Designing a minibinder against a euryarchaeal UspA domain

The site on this UspA domain-containing protein from Euryarchaeota posed a mixed chemical problem. Phenylalanine, leucine and methionine side chains lay along its loops and an adjoining helix, interspersed with serines, acidic residues and backbone groups. A binder had to cover the hydrophobic surface without depriving those polar neighbours of hydrogen bonds.

Target sequence, possibly one domain of the protein: MRLFNNILVAIDGSDAGERAFLRAVEEARVWDARLHIICVVETGLFSSLPADNTVELMYGVLGREGQESLDKAKLAAAAKGVSSSTHMKQGHAGSEIVALAEQERADLIVVGSHGKSKTDRILIGSVSTFVITHSRVTTMVVRS

Starting design, a helical minibinder of 75 residues: SKYKEKMELYLYIYMNKKLKKYNDDPEVQAAIDKNIDDAKERLKELSGGDEEEDAELAEMMKEMEGVQRAMAALQ

In silico complex, binder last:
């Protein structure tokens, strides 16, 4: 009996996201599971600043960098014998992760965490906390 | 709040500097330089009220993980 069949992992270019990805690949390999890899471009940035047209260019750059990360992740998973599908989304990261997990019938969500720091009070666990509180899917939070 | 606006300004400067790598058009380059200068001036206006907060924000923006955290917080 396979414990997991459809694994979803979120990547964001951070060290924590990389650790989460590597763990998800190993879980997919152990369980012979399909792996879904999501990258979310956060929208709504710069809401406190005057509007200008360079913000759209910024989203374009972030999208290209995110796609490059997804392409590299897919190749890295394939090198370990894990088949995967990649997903680029725009919006709120936690919401998009939960939505994709439901759409693809994921039975495990893998997300990164970050260690304690004086500067992390607002940012600590925002995506992982959102996923845990808004999804009934088993969620693995990968620590440093 | 001042904290959120400062974070947005640091991220905005970072992203404008990154945009310079992707566009050779002189008009776009000039607009980017103006955006950076304006954002730095606004940061000076907001700075000095809380030196510890300013140091924490500057430290956070030195690394990719800090940039990702700032983007998530701007939700």
């Amino acid at each position: 009996m396979r414990l997991f069949n459809n694994i979803l992992v979120a990547i964001d270019g951070s060290d924590a996201g990389e650790r989460a990805f590597l763990r998800a690949v190993e879980e997919a390999r152990v369980w012979d599971a399909r792996l879904h890899i999501i990258c979310v471009v956060e929208t709504g940035l710069f809401s406190s600043l005057p509007a200008d047209n360079t913000v759209e260019l910024m989203y374009g750059v972030l999208g290209r960098e995110g796609q490059e990360s997804l392409d590299k992740a897919k190749l890295a998973a394939a090198a370990k014998g894990v088949s995967s599908s990649t997903h680029m989304k725009q919006g709120h990261a936690g919401s998009e992760i939960v939505a994709l997990a439901e759409q693809e019938r994921a039975d495990l969500i893998v997300v990164g965490s970050h260690g304690k720091s004086k500067t992390d009070r607002i940012l600590i666990g925002s995506v992982s906390t959102f996923v845990i509180t808004h999804s009934r899917v088993t969620t693995m939070v990968v620590r440093s | 709040s001042k904290y959120k606006e400062k974070m947005e300004l640091y991220l905005y400067i970072y992203m404008n500097k990154k945009l310079k790598k992707y566009n050779d058009d002189p008009e776009v380059q000039a607009a980017i330089d103006k955006n950076i200068d304006d954002a730095k001036e606004r940061l000076k206006e907001l700075s000095g009220g809380d030196e510890e907060e300013d140091a924490e924000l500057a430290e956070m923006m030195k690394e990719m993980e800090g940039v990702q955290r700032a983007m998530a917080a701007l939700q």

All structures and binding changes described here were predicted by computer, and none was measured experimentally.

In the starting model, binder helix 1 ran along target residues Phe46 to Glu65, while helix 4 and the tail reached target Asp12, Glu42 and His92. All mutations were in the binder. Each mutant was built from and compared with the current lead, initially the starting design, and its mutations were carried forward only if it took the lead.

1. Gln75→Tyr changed the binder's terminal residue, which hydrogen-bonded to target Glu42 and rested against His92. Predicted binding was essentially unchanged. The tyrosine instead met target Leu45 and bonded to the Phe46 backbone, apparently trading one set of contacts for another of similar worth.

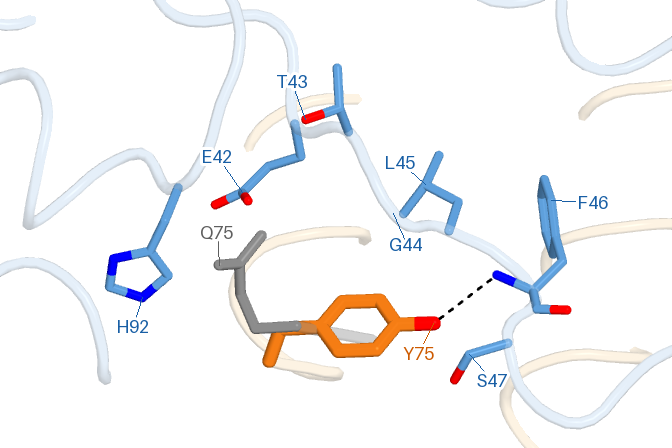
Gln75→Tyr is shown with the old side chain gray, the new one orange, and target residues including Glu42, Leu45, Phe46 and His92 blue. The close-ups each come from a single predicted structure, whose polar contacts are dashed; the text follows the consensus of the predictions, so the two can differ.

2. Tyr12→Gln replaced a helix 1 ring that lay among target Phe46, Leu49 and Met58 and hydrogen-bonded to Asp52. The calculation strongly disfavored it. No reliable binding pose emerged. Glutamine can form hydrogen bonds, but probably could not replace the ring's broad hydrophobic surface.

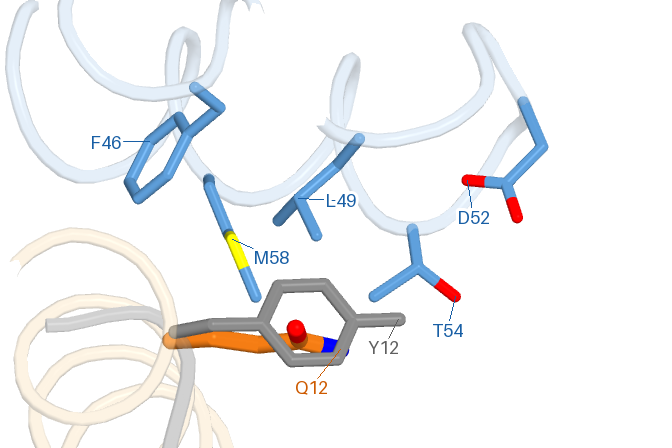
Tyr12→Gln is shown with target Phe46, Leu49, Asp52 and Met58.

3. Glu8→Leu altered a helix 1 residue that hydrogen-bonded to the backbones and side chains of target Ser47 and Ser48 and touched Phe46 and Leu49. It was predicted to diminish binding sharply. The binder could not be placed with confidence, plausibly because leucine offered the loop's polar groups no partner.

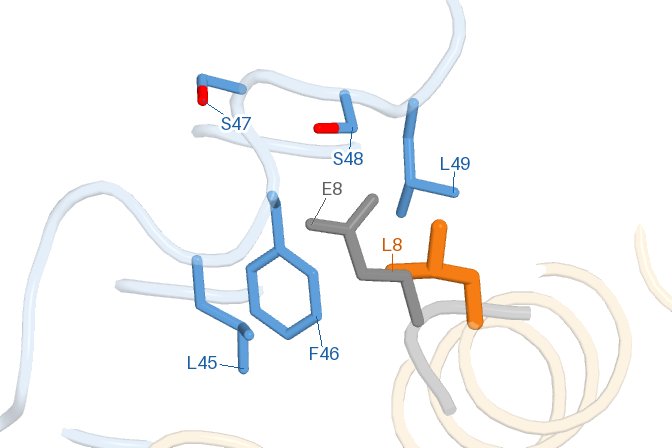
Glu8→Leu appears beside the target loop from Leu45 to Leu49.

4. Leu19→Asn changed a helix 1 side chain that rested on target Leu57 and Met58. The mutant came out behind in the prediction. Its pose was uncertain, but a small polar amide would be expected to cover this hydrophobic patch poorly.

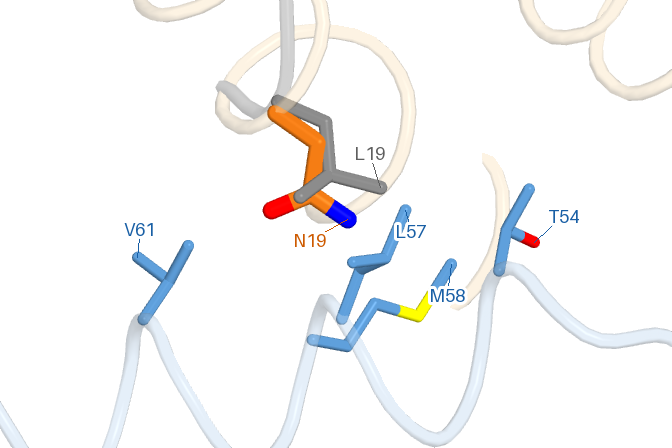
Leu19→Asn is overlaid on the earlier pose, with target Thr54, Leu57, Met58 and Val61.

5. Asn35→Lys lengthened a helix 2 residue that hydrogen-bonded to target Thr54. The prediction hardly moved. Lysine formed a salt bridge with target Asp52 and a hydrogen bond to Asn53, while binder Tyr22 lost its bond to target Glu65. The gains and loss may have cancelled.

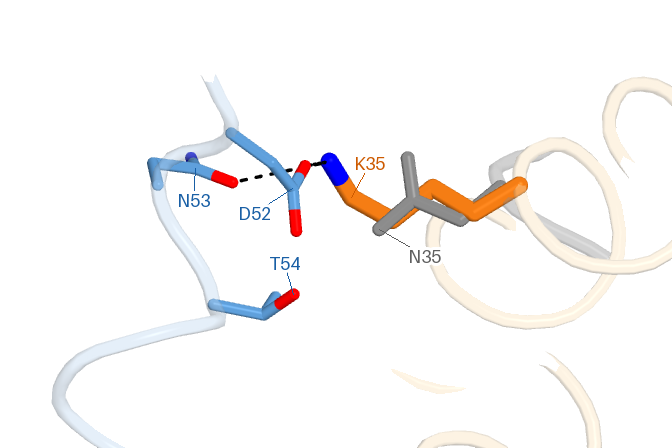
Asn35→Lys is shown near target Asp52, Asn53 and Thr54.

6. Gln75→Ile replaced the terminal glutamine that contacted target Glu42 and His92. It came out level with the current lead. Isoleucine found no lasting partner, and the binder shifted. Together with mutant 1, this suggested that the glutamine's contacts were replaceable.

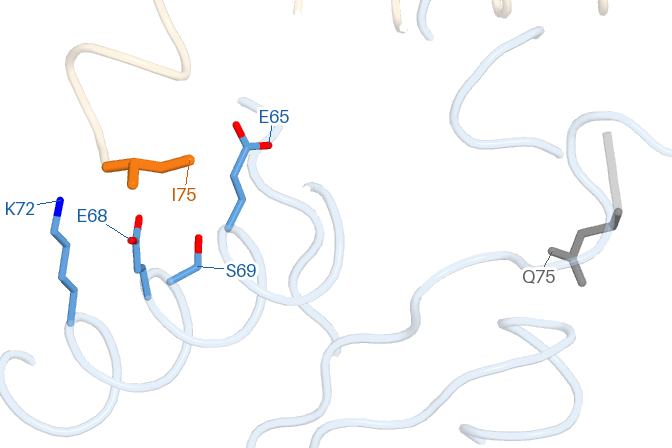
Gln75→Ile is shown with the earlier binder overlaid on the new pose, near target Glu65, Glu68, Ser69 and Lys72.

7. Ala72→Glu and Leu74→Gln made helix 4 more polar where the alanine grazed target Glu42 and Ser126 and the leucine touched Leu45. The calculation showed no clear preference. Neither new residue kept a steady contact and the pose moved, but binder Leu11 reached target Leu45, perhaps compensating.

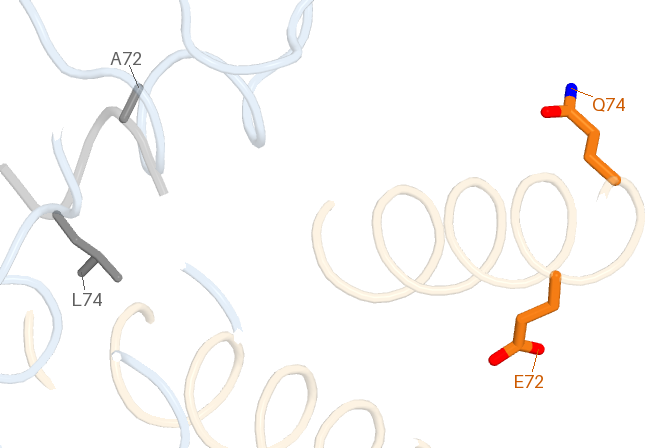
Ala72→Glu and Leu74→Gln are shown with the earlier binder overlaid on the new pose and no target residue nearby.

8. Leu19→Tyr put a ring at the helix 1 position facing target Leu57 and Met58. The modelled interface deteriorated severely, leaving no dependable pose. Tyrosine may have been too bulky, and with mutant 4 this pointed to a need for a medium-sized, nonpolar side chain.

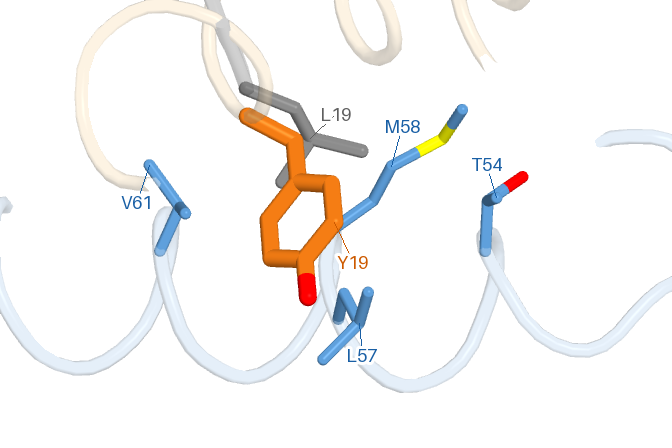
Leu19→Tyr is overlaid on the earlier pose beside target Thr54, Leu57, Met58 and Val61.

9. Gly49→Asp, in a loop, and Lys62→Glu, in helix 3, changed residues with no persistent target contact. Predicted binding stayed about the same. Although the pose shifted, neither acid engaged the target, which probably explained why the added negative charge mattered little.

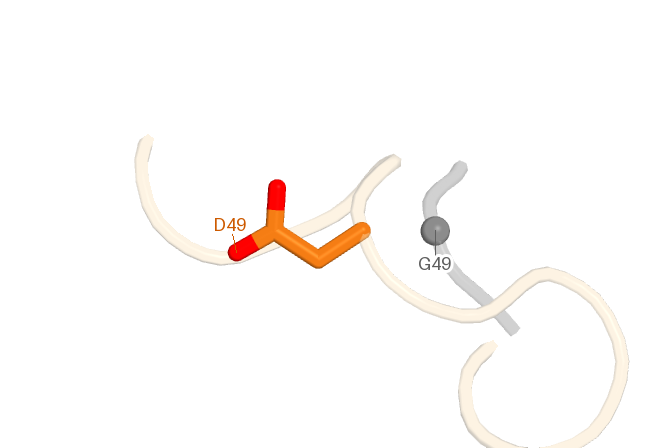
Gly49→Asp is shown with no target residue close enough to draw.

10. Asn16→Tyr enlarged a helix 1 residue that only brushed target Thr54 and Met58. The calculation disfavored it and gave no trustworthy pose. There may have been too little room for a ring so near the target helix.

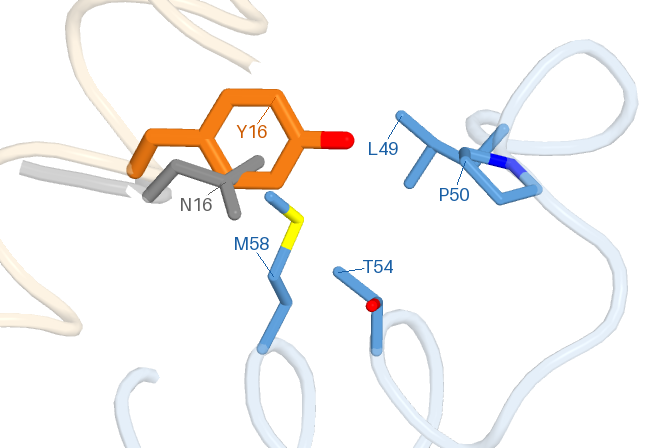
Asn16→Tyr appears with target Leu49, Pro50, Thr54 and Met58.

11. Glu63→His changed a loop residue with no steady target partner, and Gln68→His changed a helix 4 residue bonded to the backbone of target Asp12. The pair was predicted to boost binding and became the current lead. Binder His68 kept that bond and also touched target Ser14, while binder His63 remained free. New hydrogen bonds ran from binder Arg69 to the target backbone at Gly115, and from binder Gln75 to that at Gly91 and Ala93. Helix 4 may have seated better, though neither mutation was tested alone.

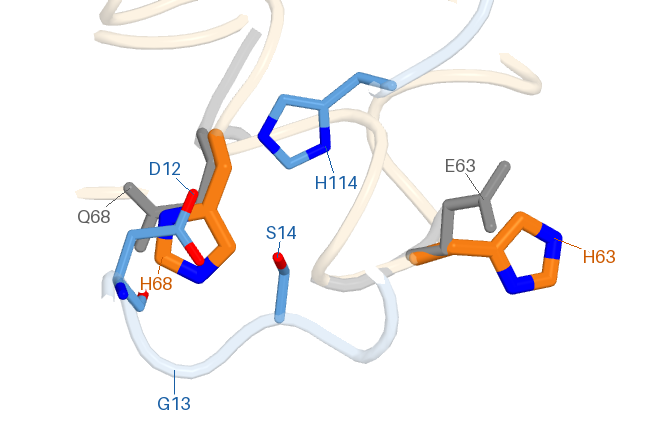
Gln68→His and Glu63→His are shown with target Asp12, Gly13, Ser14 and His114.

12. Lys4→Arg in helix 1 and Asn35→Asp in helix 2 altered residues that hydrogen-bonded to target Ser47 and Thr54, respectively. The mutant came out far behind in the prediction, with no well-defined pose. The new aspartate might have repelled target Asp52, or the arginine might have crowded the serine loop, but their effects could not be separated.

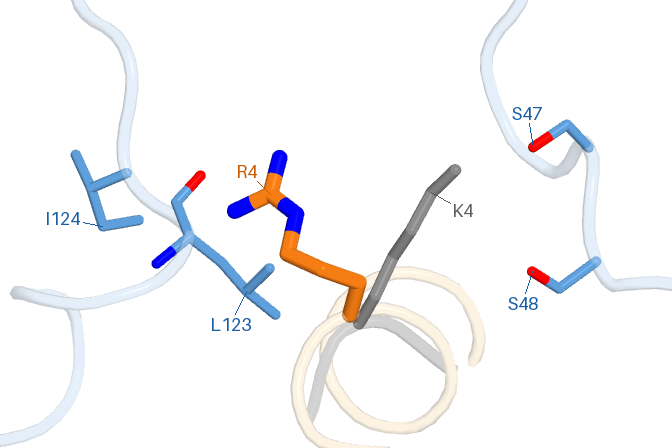
Lys4→Arg is overlaid on the earlier pose, with target Ser47, Ser48, Leu123 and Ile124.

13. Ile32→Ser shortened a helix 2 residue that had no regular contact with the target. The modelled interface improved, and the mutation was carried forward. Serine only skimmed target Thr54, but binder Val28 now met target Leu57. Removing bulk may have let helix 2 settle closer.

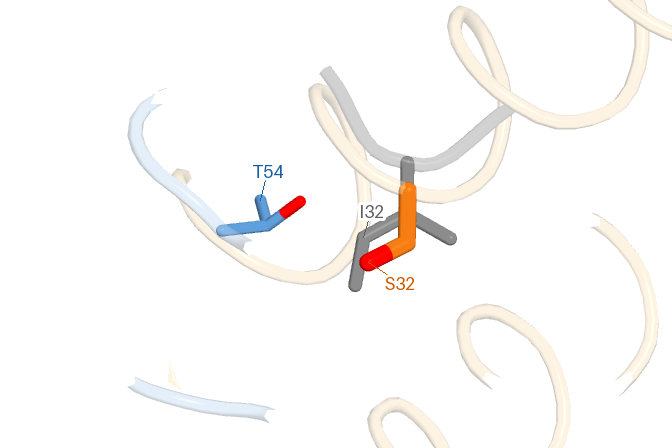
Ile32→Ser is shown beside target Thr54.

14. Tyr12→Ala and Tyr22→Glu replaced two helix 1 rings, the first contacting target Phe46, Leu49, Asp52 and Met58, the second Val61 and Glu65. Together they were predicted to diminish binding greatly. No convincing pose remained. Losing binder Tyr12 could have sufficed, given mutant 2, although the new acid may also have repelled target Glu65.

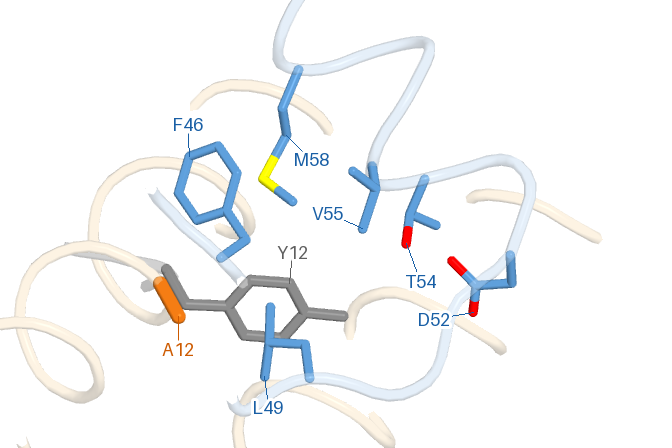
Tyr12→Ala appears among target Phe46, Leu49, Asp52 and Met58.

15. Arg69→Glu reversed the charge of a helix 4 residue that touched target His114 and bonded to the Gly115 backbone. Predicted binding held steady, and the mutation was not kept. Glutamate hydrogen-bonded to target His114 and touched Ile124, but binder Lys4 and Glu8 lost bonds to target Ser47, possibly offsetting the gain.

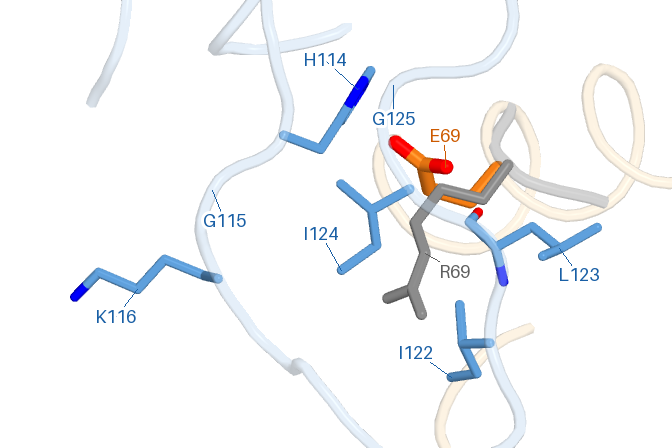
Arg69→Glu is shown with target His114, Gly115 and Ile124.

16. Met71→Trp enlarged a helix 4 residue lying against target Leu45 and Leu62. The modelled interface deteriorated. Tryptophan retained only the Leu45 contact, and helix 1 lost contacts with target Leu45, Ser47 and Leu49. The rigid ring probably fitted less well than flexible methionine.

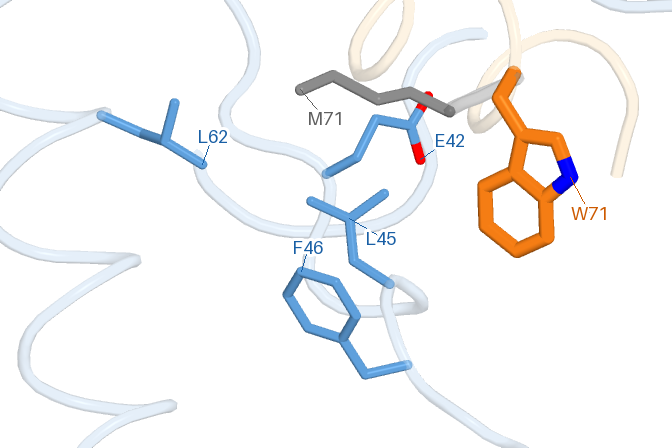
Met71→Trp appears with target Glu42, Leu45, Phe46 and Leu62.

17. Glu52→Tyr changed a helix 3 residue touching target Thr119, and Arg69→Ile changed the helix 4 partner of target His114 and Gly115. The pair was disfavored by the calculation. In a shifted pose, tyrosine had no stable partner and isoleucine lay against target Leu62, Glu65 and Gly66. Polar links to target Arg121, Thr119 and Asp12 disappeared, a likely cost that could not be assigned to either mutation alone.

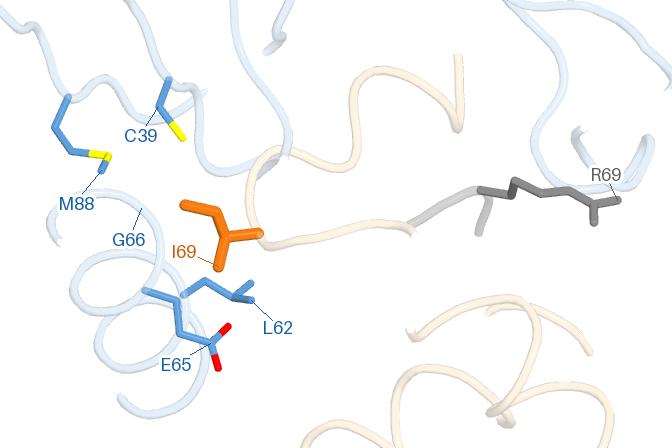
Arg69→Ile is shown with the earlier binder overlaid on the new pose, near target Leu62, Glu65 and Gly66.

18. Asn16→Ser shortened a helix 1 residue by then resting on target Met58, while Arg69→Glu replaced the helix 4 contact with target His114 and Gly115. The mutant came out ahead in the prediction and became the current lead. Serine only lightly touched target Met58, and glutamate hydrogen-bonded to the backbone and side chain of target Ser126. Since Arg69→Glu alone had been neutral, the gain presumably came from relieved crowding at binder position 16 or from the combination.

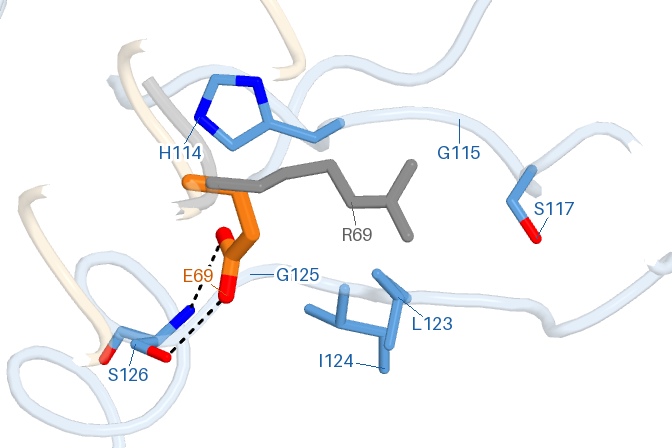
Arg69→Glu is shown with target His114, Gly115, Ile124 and Ser126.

19. Met64→Lys put a charge on a helix 4 residue that lay against target Ser14. The calculation favored it, and it was kept. Lysine merely grazed target Gly13, while binder Tyr3, Asp50 and Glu52 gained contacts with target Ile122, Arg121 and Thr119, respectively. Lysine's own contacts did not explain the result, so the effect may have been indirect.

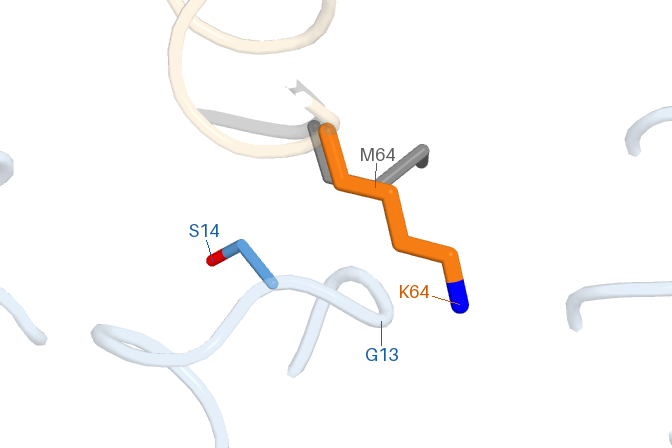
Met64→Lys appears beside target Gly13 and Ser14.

Mutant 19 was the best design overall, far ahead of the start in the prediction and with a confidently modelled interface. It carried Asn16→Ser, Ile32→Ser, Glu63→His, Met64→Lys, Gln68→His and Arg69→Glu.

Final sequence: SKYKEKMELYLYIYMSKKLKKYNDDPEVQAASDKNIDDAKERLKELSGGDEEEDAELAEMMKHKEGVHEAMAALQ

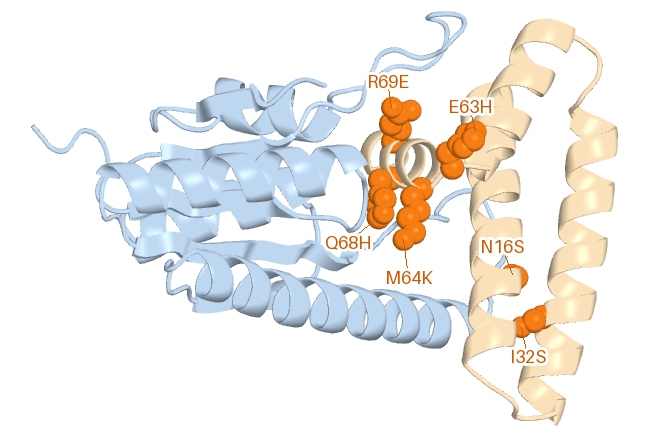
The whole final complex is shown with the target pale blue, the binder pale orange, and side chains that differ from the start as orange spheres.

The predictions favored a binder anchored by helix 1, with Glu8 supplying a carboxylate to target Ser47 and Ser48. Binder Tyr12 offered a ring to target Phe46, Leu49 and Met58 and a hydroxyl to Asp52, while binder Leu19 gave target Leu57 and Met58 a compact hydrophobic partner. On helix 4, flexible Met71 suited target Leu45 and Leu62.

Around that core, the calculation favored designs with small residues at binder positions 16 and 32, histidine at 68 beside target Asp12, and lysine at 64. In the final model, binder Asp50, Glu52 and Glu56 engaged the target loop from Ser117 to Arg121, binder Glu69 lay against target His114 and Ile124, and binder Lys18 and Tyr22 met target Glu65, though the separate worth of these contacts was not established. Binder position 75 tolerated both replacements tried. The changes to avoid, as far as the predictions went, were removing the binder's acid at 8 or ring at 12, making 19 polar, and placing bulky aromatics at 16, 19 or 71.